A binder for this site has to suit two kinds of chemistry at once. The target, a GNAT-family acetyltransferase from Pseudomonadota, presents nonpolar side chains that favor burial beside arginines and glutamates that are costly to strip of water, all spread over helices, strands and loops.

Target sequence: MTSRRTTAPFRSYKPSDRDWIIRANVRHYERIDGFDPSFAEAVSKALDLLEERIDDDTSKFLIAEAGEIRRPVGCVFFSTERAAVGRLRLFYLEEPFRGLGIGRQMIEDLIGHAKTHDFEKILVSTFDRHEAACRLYRKLGFREMAKEPATAFGQLMFQIDFEKTLPDHPQ

Starting minibinder, 71 residues: VELRYPPEVWDLDGEEFFYVGFLVPFTEEEVDEIFPPDVYLDMDDGLVEAALSRSEYREVLARARAVLARR

Predicted starting complex, target first:
Amino acid sequence: MTSRRTTAPFRSYKPSDRDWIIRANVRHYERIDGFDPSFAEAVSKALDLLEERIDDDTSKFLIAEAGEIRRPVGCVFFSTERAAVGRLRLFYLEEPFRGLGIGRQMIEDLIGHAKTHDFEKILVSTFDRHEAACRLYRKLGFREMAKEPATAFGQLMFQIDFEKTLPDHPQ
Amino acid sequence: VELRYPPEVWDLDGEEFFYVGFLVPFTEEEVDEIFPPDVYLDMDDGLVEAALSRSEYREVLARARAVLARR
Repeated sequence: MTSRRTTAPFRSYKPSDRDWIIRANVRHYERIDGFDPSFAEAVSKALDLLEERIDDDTSKFLIAEAGEIRRPVGCVFFSTERAAVGRLRLFYLEEPFRGLGIGRQMIEDLIGHAKTHDFEKILVSTFDRHEAACRLYRKLGFREMAKEPATAFGQLMFQIDFEKTLPDHPQ
Repeated sequence: VELRYPPEVWDLDGEEFFYVGFLVPFTEEEVDEIFPPDVYLDMDDGLVEAALSRSEYREVLARARAVLARR
């Protein structure tokens, strides 16, 4: 007897969202995780690569919006990494929007997108300290394939590589 | 209306957002009356949690009070 509800569809990323993505990720990860300023450059470079693929029909770059001015409050991007293999990148939600099922809905949308486009696998990498994201990936059928120490952005962490195998090809 | 009080408040680039939880369950029809259609919310056994802008928060509280007054 449980129901869950989202009130708005997610929209596509547009280049004007770039500054928000950088500010939001820097604000959160530098303040909360202690990342050094090199993180902003890494996010910017990741966005440059993703924007080169923005017009690919296999790309799907989601933005969650909220509030009176419909400000961005979350994102997650899917793109092709290699033949039949896609990758999730830049999964982020502003804090008041966590725990409302928004992240799950965005990633489920991207899993459905990957199935429709005949992908066989979806990859995502994160850090072990991002426990909520790790739990969500496991709930959605991603398996941990590797866990290795990494020093990134001035922090010593473990990078966890997840993989989801898609059981069927819709074509 | 009984809420988890005070609501948690976040400043996102100068816009305040309120994370609120209701202690009183609502039906789906009541949720449609209380919450604007573009608000993110989660509902479990009629108990609603939501992330609201300041103006949405004020509007939602007023509508929730009106619904409860009719009970």

All structures and binding effects here are model predictions, and experiments might show otherwise. Each mutant is built on and compared with the template, meaning the best design so far.

In silico, tyrosine 19 to leucine with leucine 41 to serine should lower affinity sharply. In the template, binder Tyr19 rests against target Pro96 and Leu100, and binder Leu41 against target Arg5. The mutant has no reliable bound structure. Both replacements shrink a packing side chain, but their effects cannot be separated here.

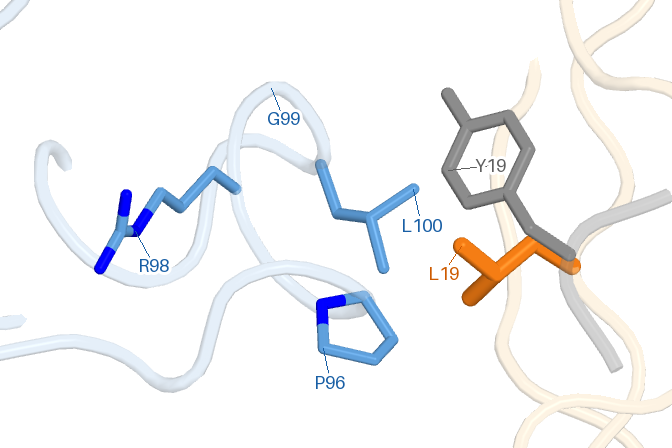
Tyrosine 19 to leucine near target Pro96 and Leu100, with the old side chain gray, the new one orange and target residues blue. Only one of the repeated predictions is pictured each time, with dashes for its possible hydrogen bonds; some don't hold up in repeat predictions, and the text doesn't count them.

With tryptophan 10 to tyrosine, the binder is predicted to bind more readily. Either ring, on the binder's first strand, lies against target Glu95 and Pro96. The smaller ring may fit more comfortably, though the unchanged partners leave the gain unexplained. Tyr10 enters the template.

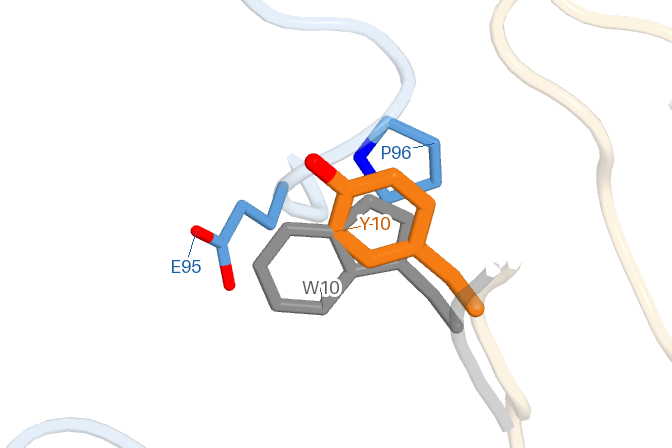
Tryptophan 10 to tyrosine beside target Glu95 and Pro96.

Valine 39 to glycine with aspartate 44 to leucine is a large predicted loss for binding. Binder Val39 only grazes target Thr6 and Thr7, as binder Asp44 does target Thr2, yet the mutant cannot be placed with confidence. Such light contacts explain little. Glycine may loosen the loop leading into the binder's third strand, or leucine may suit its polar surroundings poorly.

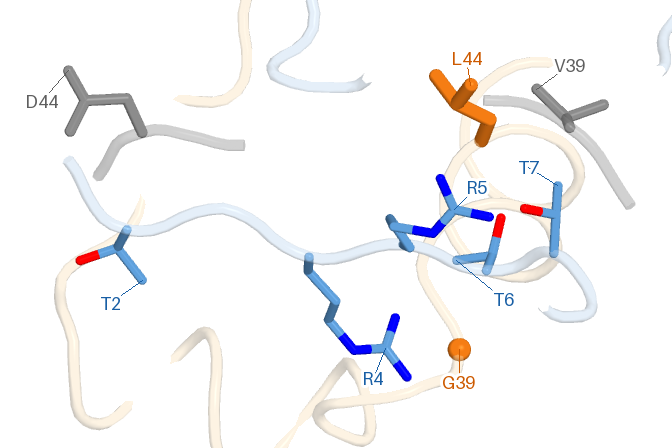
Valine 39 to glycine and aspartate 44 to leucine, overlaid on the template's pose near target Thr2, Thr6 and Thr7.

Introducing tyrosine 10 to glutamate and glutamate 49 to isoleucine greatly decreases computed affinity. Binder Tyr10 covers target Glu95 and Pro96, while binder Glu49 brushes target Gly99 and Leu100. No dependable pose emerges for the mutant. Trading a ring for a negative charge beside target Glu95 is a plausible cause, although the isoleucine may contribute.

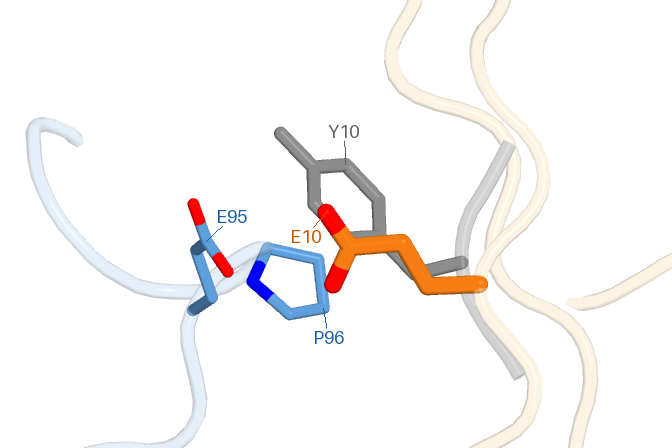
Tyrosine 10 to glutamate, overlaid on the template's pose beside target Glu95 and Pro96.

Aspartate 44 to glutamate with glutamate 49 to aspartate: probable improvement in binding. Both replacements keep the charge and alter the reach. Binder residue 44 shifts its faint contact from target Thr2 to Met1, and binder residue 49 leaves target Gly99 while still skimming Leu100. Target Arg71 gains packing from binder Glu15 but loses its salt bridge to binder Asp13. These changes offer no clear explanation. Both replacements are carried forward.

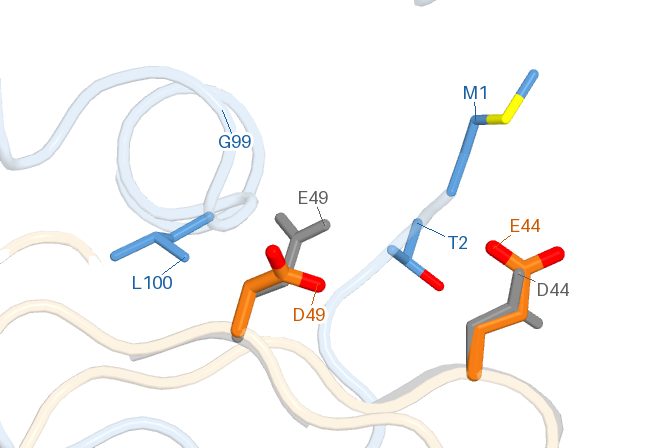
Aspartate 44 to glutamate and glutamate 49 to aspartate, with target Met1, Thr2, Gly99 and Leu100.

In silico, phenylalanine 17 to tryptophan with leucine 41 to tyrosine should raise affinity. On the binder's second strand, Trp17 offers a broader ring to the same target residues, Ala66, Gly67, Arg71, Pro96 and Phe97. On the third, Tyr41 keeps the packing against target Arg5 and adds a hydrogen bond to target Arg4. Binder Asp13 regains its bridge to target Arg71 and binder Asp32 pairs with target Arg4, while binder Glu15 and Asp38 give up some contact. Greater burial and new polar bonds could each help, and both replacements join the template.

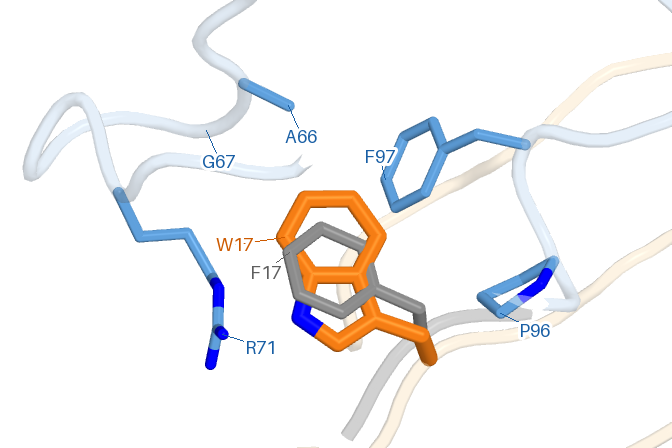
Phenylalanine 17 to tryptophan among target Ala66, Gly67, Arg71, Pro96 and Phe97.

With aspartate 13 to glutamine and aspartate 42 to glutamine, the binder is expected to bind far less readily. Asp13, in a binder loop, forms salt bridges with target Arg23, Arg27 and Arg71, whereas neutral glutamine only grazes that region. Binder Gln42 stays against target Leu100 but lacks the aspartate's bridge to target Arg5. The pose shifts, and binder Leu12 and Trp17 lose hold of target Arg71. Lost charge pairing at either position is the likely cause.

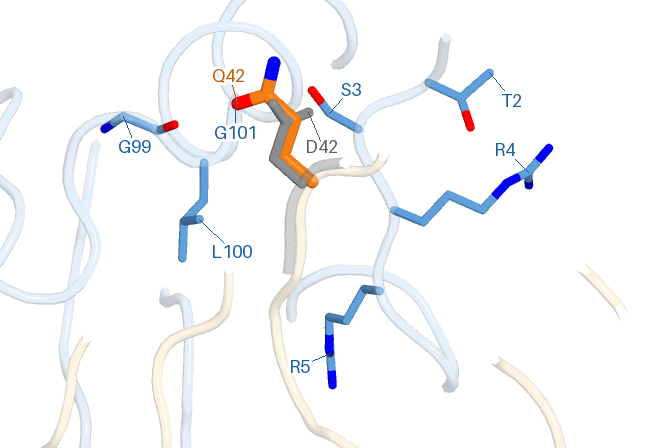
Aspartate 42 to glutamine near target Arg4, Arg5 and Leu100.

Tyrosine 40 to leucine with aspartate 42 to glutamate is a predicted loss for binding. Binder Leu40 still meets target Ala8, Ala66, Phe97 and Ile102, but has no hydroxyl to bond to the backbone of target Glu65. Binder Glu42 preserves the bridge to target Arg5, although binder Tyr41 stops packing there. The missing tyrosine is the more obvious suspect, but the pair does not isolate it.

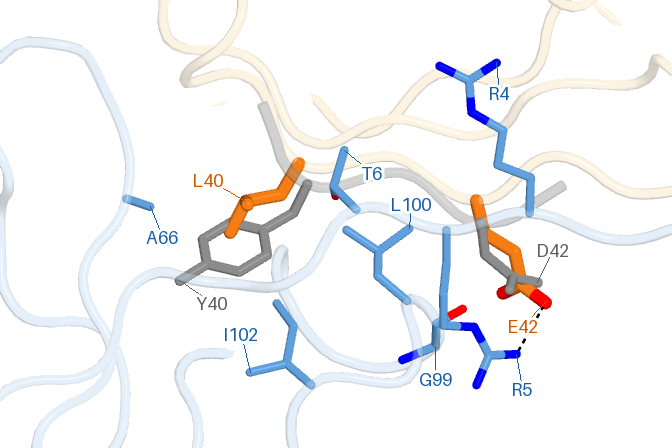
Tyrosine 40 to leucine and aspartate 42 to glutamate, with target Arg5, Ala66, Leu100 and Ile102.

Introducing leucine 12 to glutamate and tyrosine 41 to glutamate steeply decreases modelled affinity. Binder Leu12 nestles against target Arg71, Glu94 and Pro96, and its backbone hydrogen-bonds to that arginine. Binder Tyr41 engages target Arg4 and Arg5. The mutant finds no convincing pose, which suggests that nearby arginines are not enough to make an acid a substitute for a packing side chain.

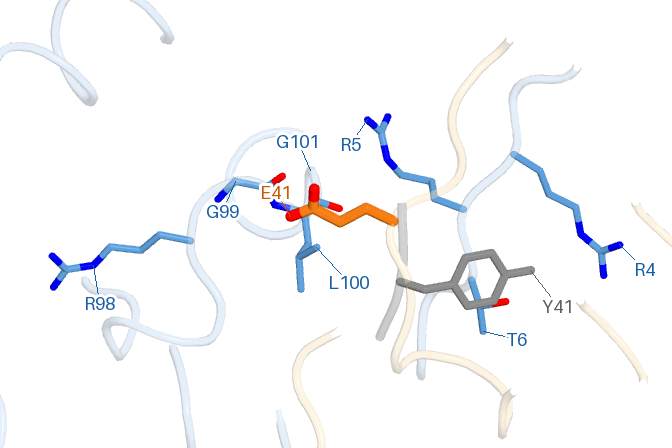
Tyrosine 41 to glutamate, overlaid on the template's pose near target Arg4, Arg5 and Thr6.

Glutamate 15 to alanine with tyrosine 41 to leucine: probable impairment of binding. Binder Ala15 gives up the salt bridge to target Arg71 and finds no lasting partner. Binder Leu41 trades the tyrosine's contacts with target Arg4 and Arg5 for a hydrogen bond between its backbone and that of target Thr6. The binder's bonds from Glu44 to target Ser3 and from Gly46 to target Thr2 also disappear. Either replacement could be responsible.

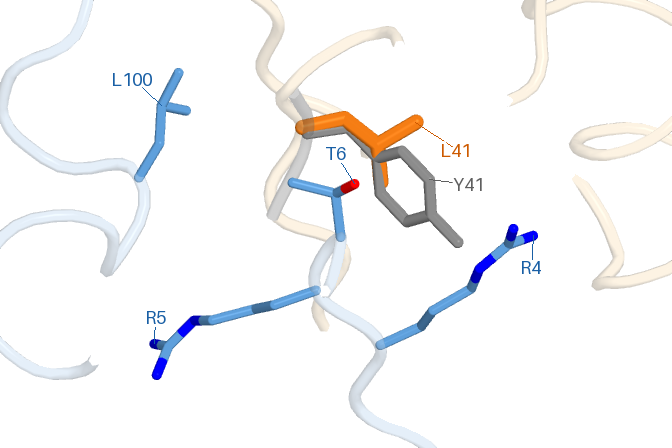
Tyrosine 41 to leucine near target Arg4, Arg5 and Thr6.

In silico, aspartate 13 to glutamate with aspartate 42 to glycine should leave affinity about the same. Binder Glu13 maintains the bridges to target Arg23, Arg27 and Arg71, so charge seems to matter more than length there. Binder Gly42 loses the bridge to target Arg5 and most contact with target Leu100. Those interactions appear dispensable, unless the other replacement offsets their loss. The template stays as it is.

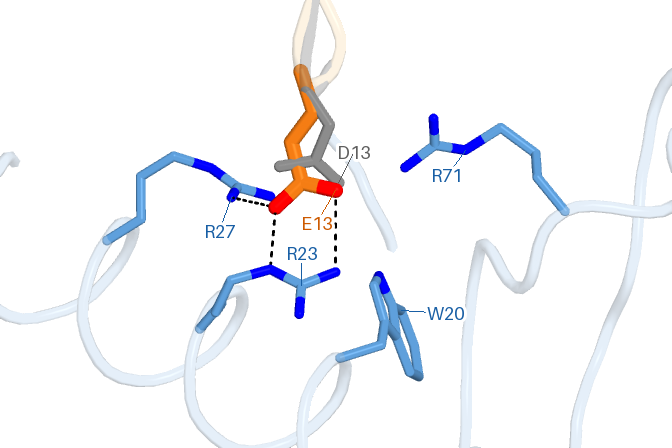
Aspartate 13 to glutamate among target Trp20, Arg23, Arg27 and Arg71.

With tyrosine 19 to tryptophan, the binder is predicted to bind much less readily. Both rings lie on target Pro96 and Leu100, so the local contacts do not explain the drop. Farther off, binder Met43 and Gly46 lose target Thr2, while binder Asp45 gains a hydrogen bond to it. The bulkier ring may disturb how the target's N-terminal segment sits.

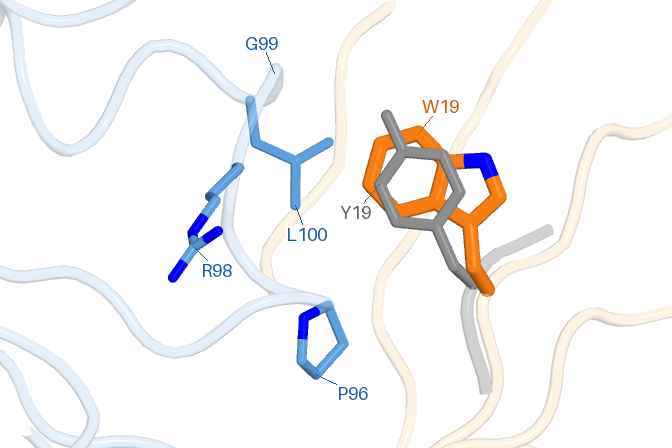
Tyrosine 19 to tryptophan beside target Pro96, Arg98, Gly99 and Leu100.

Tyrosine 41 to tryptophan with serine 55 to glutamate is computed to be roughly binding-neutral. Binder Trp41 lacks the hydrogen bond to target Arg4, but lies along target Arg4 and Arg5 and bonds to Thr6. Binder Glu55 brings a like charge close to target Glu68, which the serine only brushes. The effects may cancel, or both may be small. Neither replacement is kept.

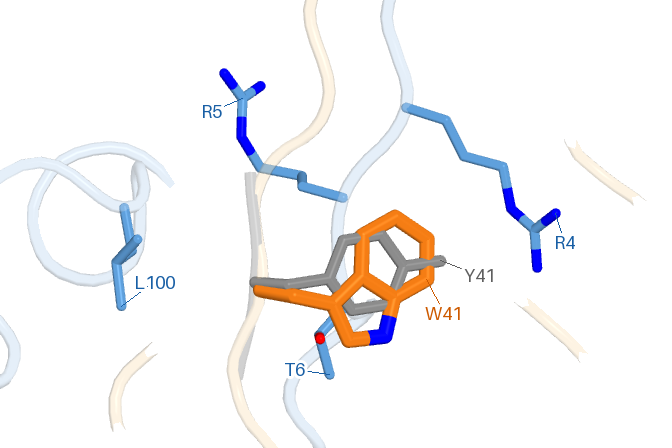
Tyrosine 41 to tryptophan near target Arg4, Arg5 and Thr6.

Introducing aspartate 45 to threonine and alanine 50 to glycine greatly decreases predicted affinity. The main chain of binder Asp45 hydrogen-bonds to that of target Thr2, whereas Thr45 has no stable contact. The binder adopts a different pose, with its residue 50 grazing target Glu94 instead of Leu100. A branched threonine may reshape the loop, or glycine may weaken the binder's fourth strand.

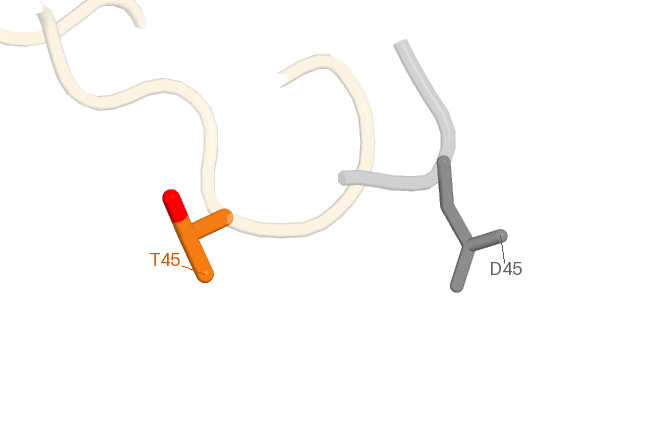
Aspartate 45 to threonine, with the template overlaid on the mutant's pose and no target residue near enough to draw.

Leucine 12 to tryptophan with alanine 51 to tyrosine: probable severe impairment of binding. Binder Leu12 already fits against target Arg71, Glu94 and Pro96, and the methyl group of binder Ala51 meets target Phe97. The mutant yields no trustworthy complex, perhaps because one or both sites lack room for a large ring.

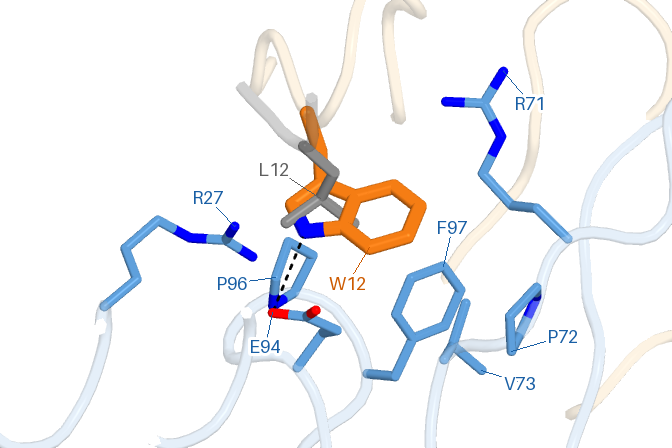
Leucine 12 to tryptophan near target Arg27, Arg71, Glu94 and Pro96.

In silico, aspartate 13 to glutamine alone should lower affinity sharply. The salt bridges to target Arg23, Arg27 and Arg71 give way to glancing contacts, and binder Leu12 and Trp17 again lose target Arg71. This replacement is thus enough for a large loss with binder Asp42 intact. Since glutamate preserves the bridges, the negative charge probably both attracts the arginines and positions target Arg71 for packing.

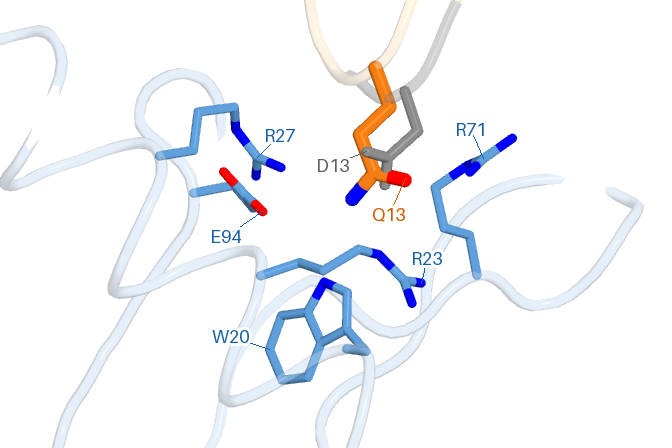
Aspartate 13 to glutamine among target Trp20, Arg23, Arg27, Arg71 and Glu94.

With leucine 12 to tryptophan and glutamate 15 to tyrosine, the binder is expected to bind far less readily. Binder Trp12 lies against target Arg23, Ala24, Arg27 and Glu94, leaving target Pro96 and losing its backbone bond to target Arg71. Binder Tyr15 touches target Ile69 and Arg71, with a hydrogen bond in place of the salt bridge. The new packing apparently cannot repay the disruption around that arginine.

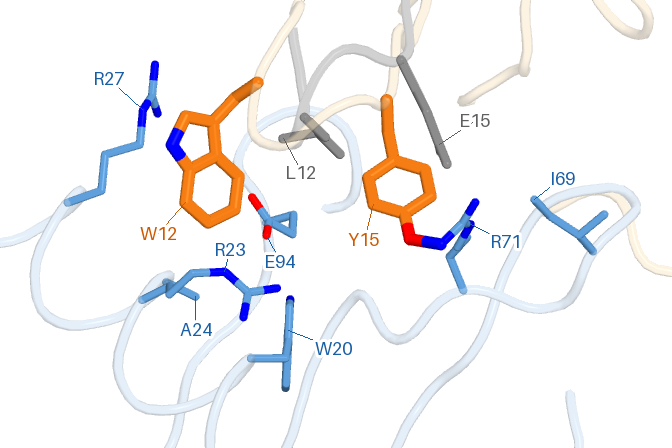
Leucine 12 to tryptophan and glutamate 15 to tyrosine, with target Arg23, Arg27, Ile69, Arg71 and Glu94.

Tyrosine 41 to serine is a large predicted loss for binding. Binder Tyr41 bonds to target Arg4 and leans on target Arg5, and with serine there the complex is no longer reliably placed. Leucine, tyrosine and tryptophan all support a bound pose, so bulk seems to matter more than simply having a hydroxyl. Serine may likewise have contributed to the loss when paired with tyrosine 19 to leucine.

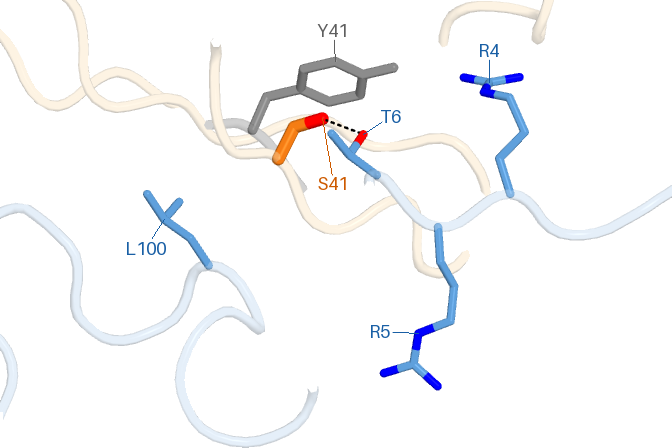
Tyrosine 41 to serine near target Arg4, Arg5, Thr6 and Leu100.

The best design overall carries tryptophan 10 to tyrosine, phenylalanine 17 to tryptophan, leucine 41 to tyrosine, aspartate 44 to glutamate and glutamate 49 to aspartate. It is predicted to bind far better than the start, and its interface is modelled with confidence.

Final sequence: VELRYPPEVYDLDGEEWFYVGFLVPFTEEEVDEIFPPDVYYDMEDGLVDAALSRSEYREVLARARAVLARR

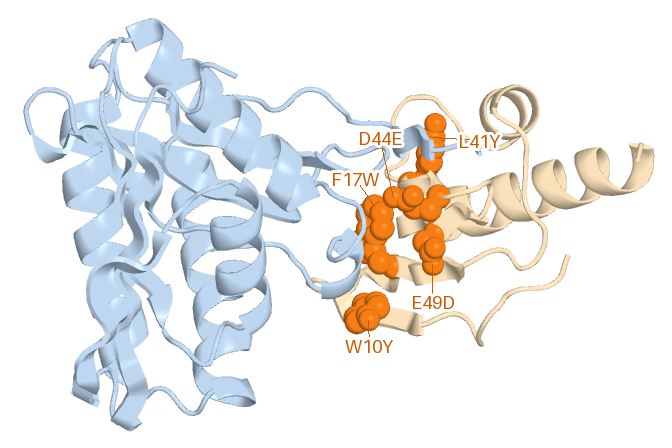
The whole final complex, with the target pale blue, the binder pale orange and side chains that differ from the start as orange spheres.

The predictions favor a binder that covers the nonpolar patch around target Pro96, Phe97 and Leu100 with closely sized side chains. On the binder, that means tyrosine at 10 and 19, leucine at 12, an aromatic ring at 17 and probably a small residue at 51. Binder Tyr40 adds a hydroxyl for the backbone of target Glu65. The evidence for 12, 17, 40 and 51 comes only from paired replacements.

Around that patch, the predictions favor an acid at binder position 13, facing target Arg23, Arg27 and Arg71, probably supported by binder Glu15. Along the target's N-terminal segment, they favor a large side chain at binder position 41, preferably aromatic, and backbone hydrogen bonds from binder residues 43, 45 and 46. Binder position 42 appears more forgiving. The clearest things to avoid in the binder are a neutral amide at 13, tryptophan at 19 and serine at 41. With less certainty, the predictions also disfavor acids at packing positions 10, 12 and 41, large rings at 12 and 51, and glycine at 39 or 50.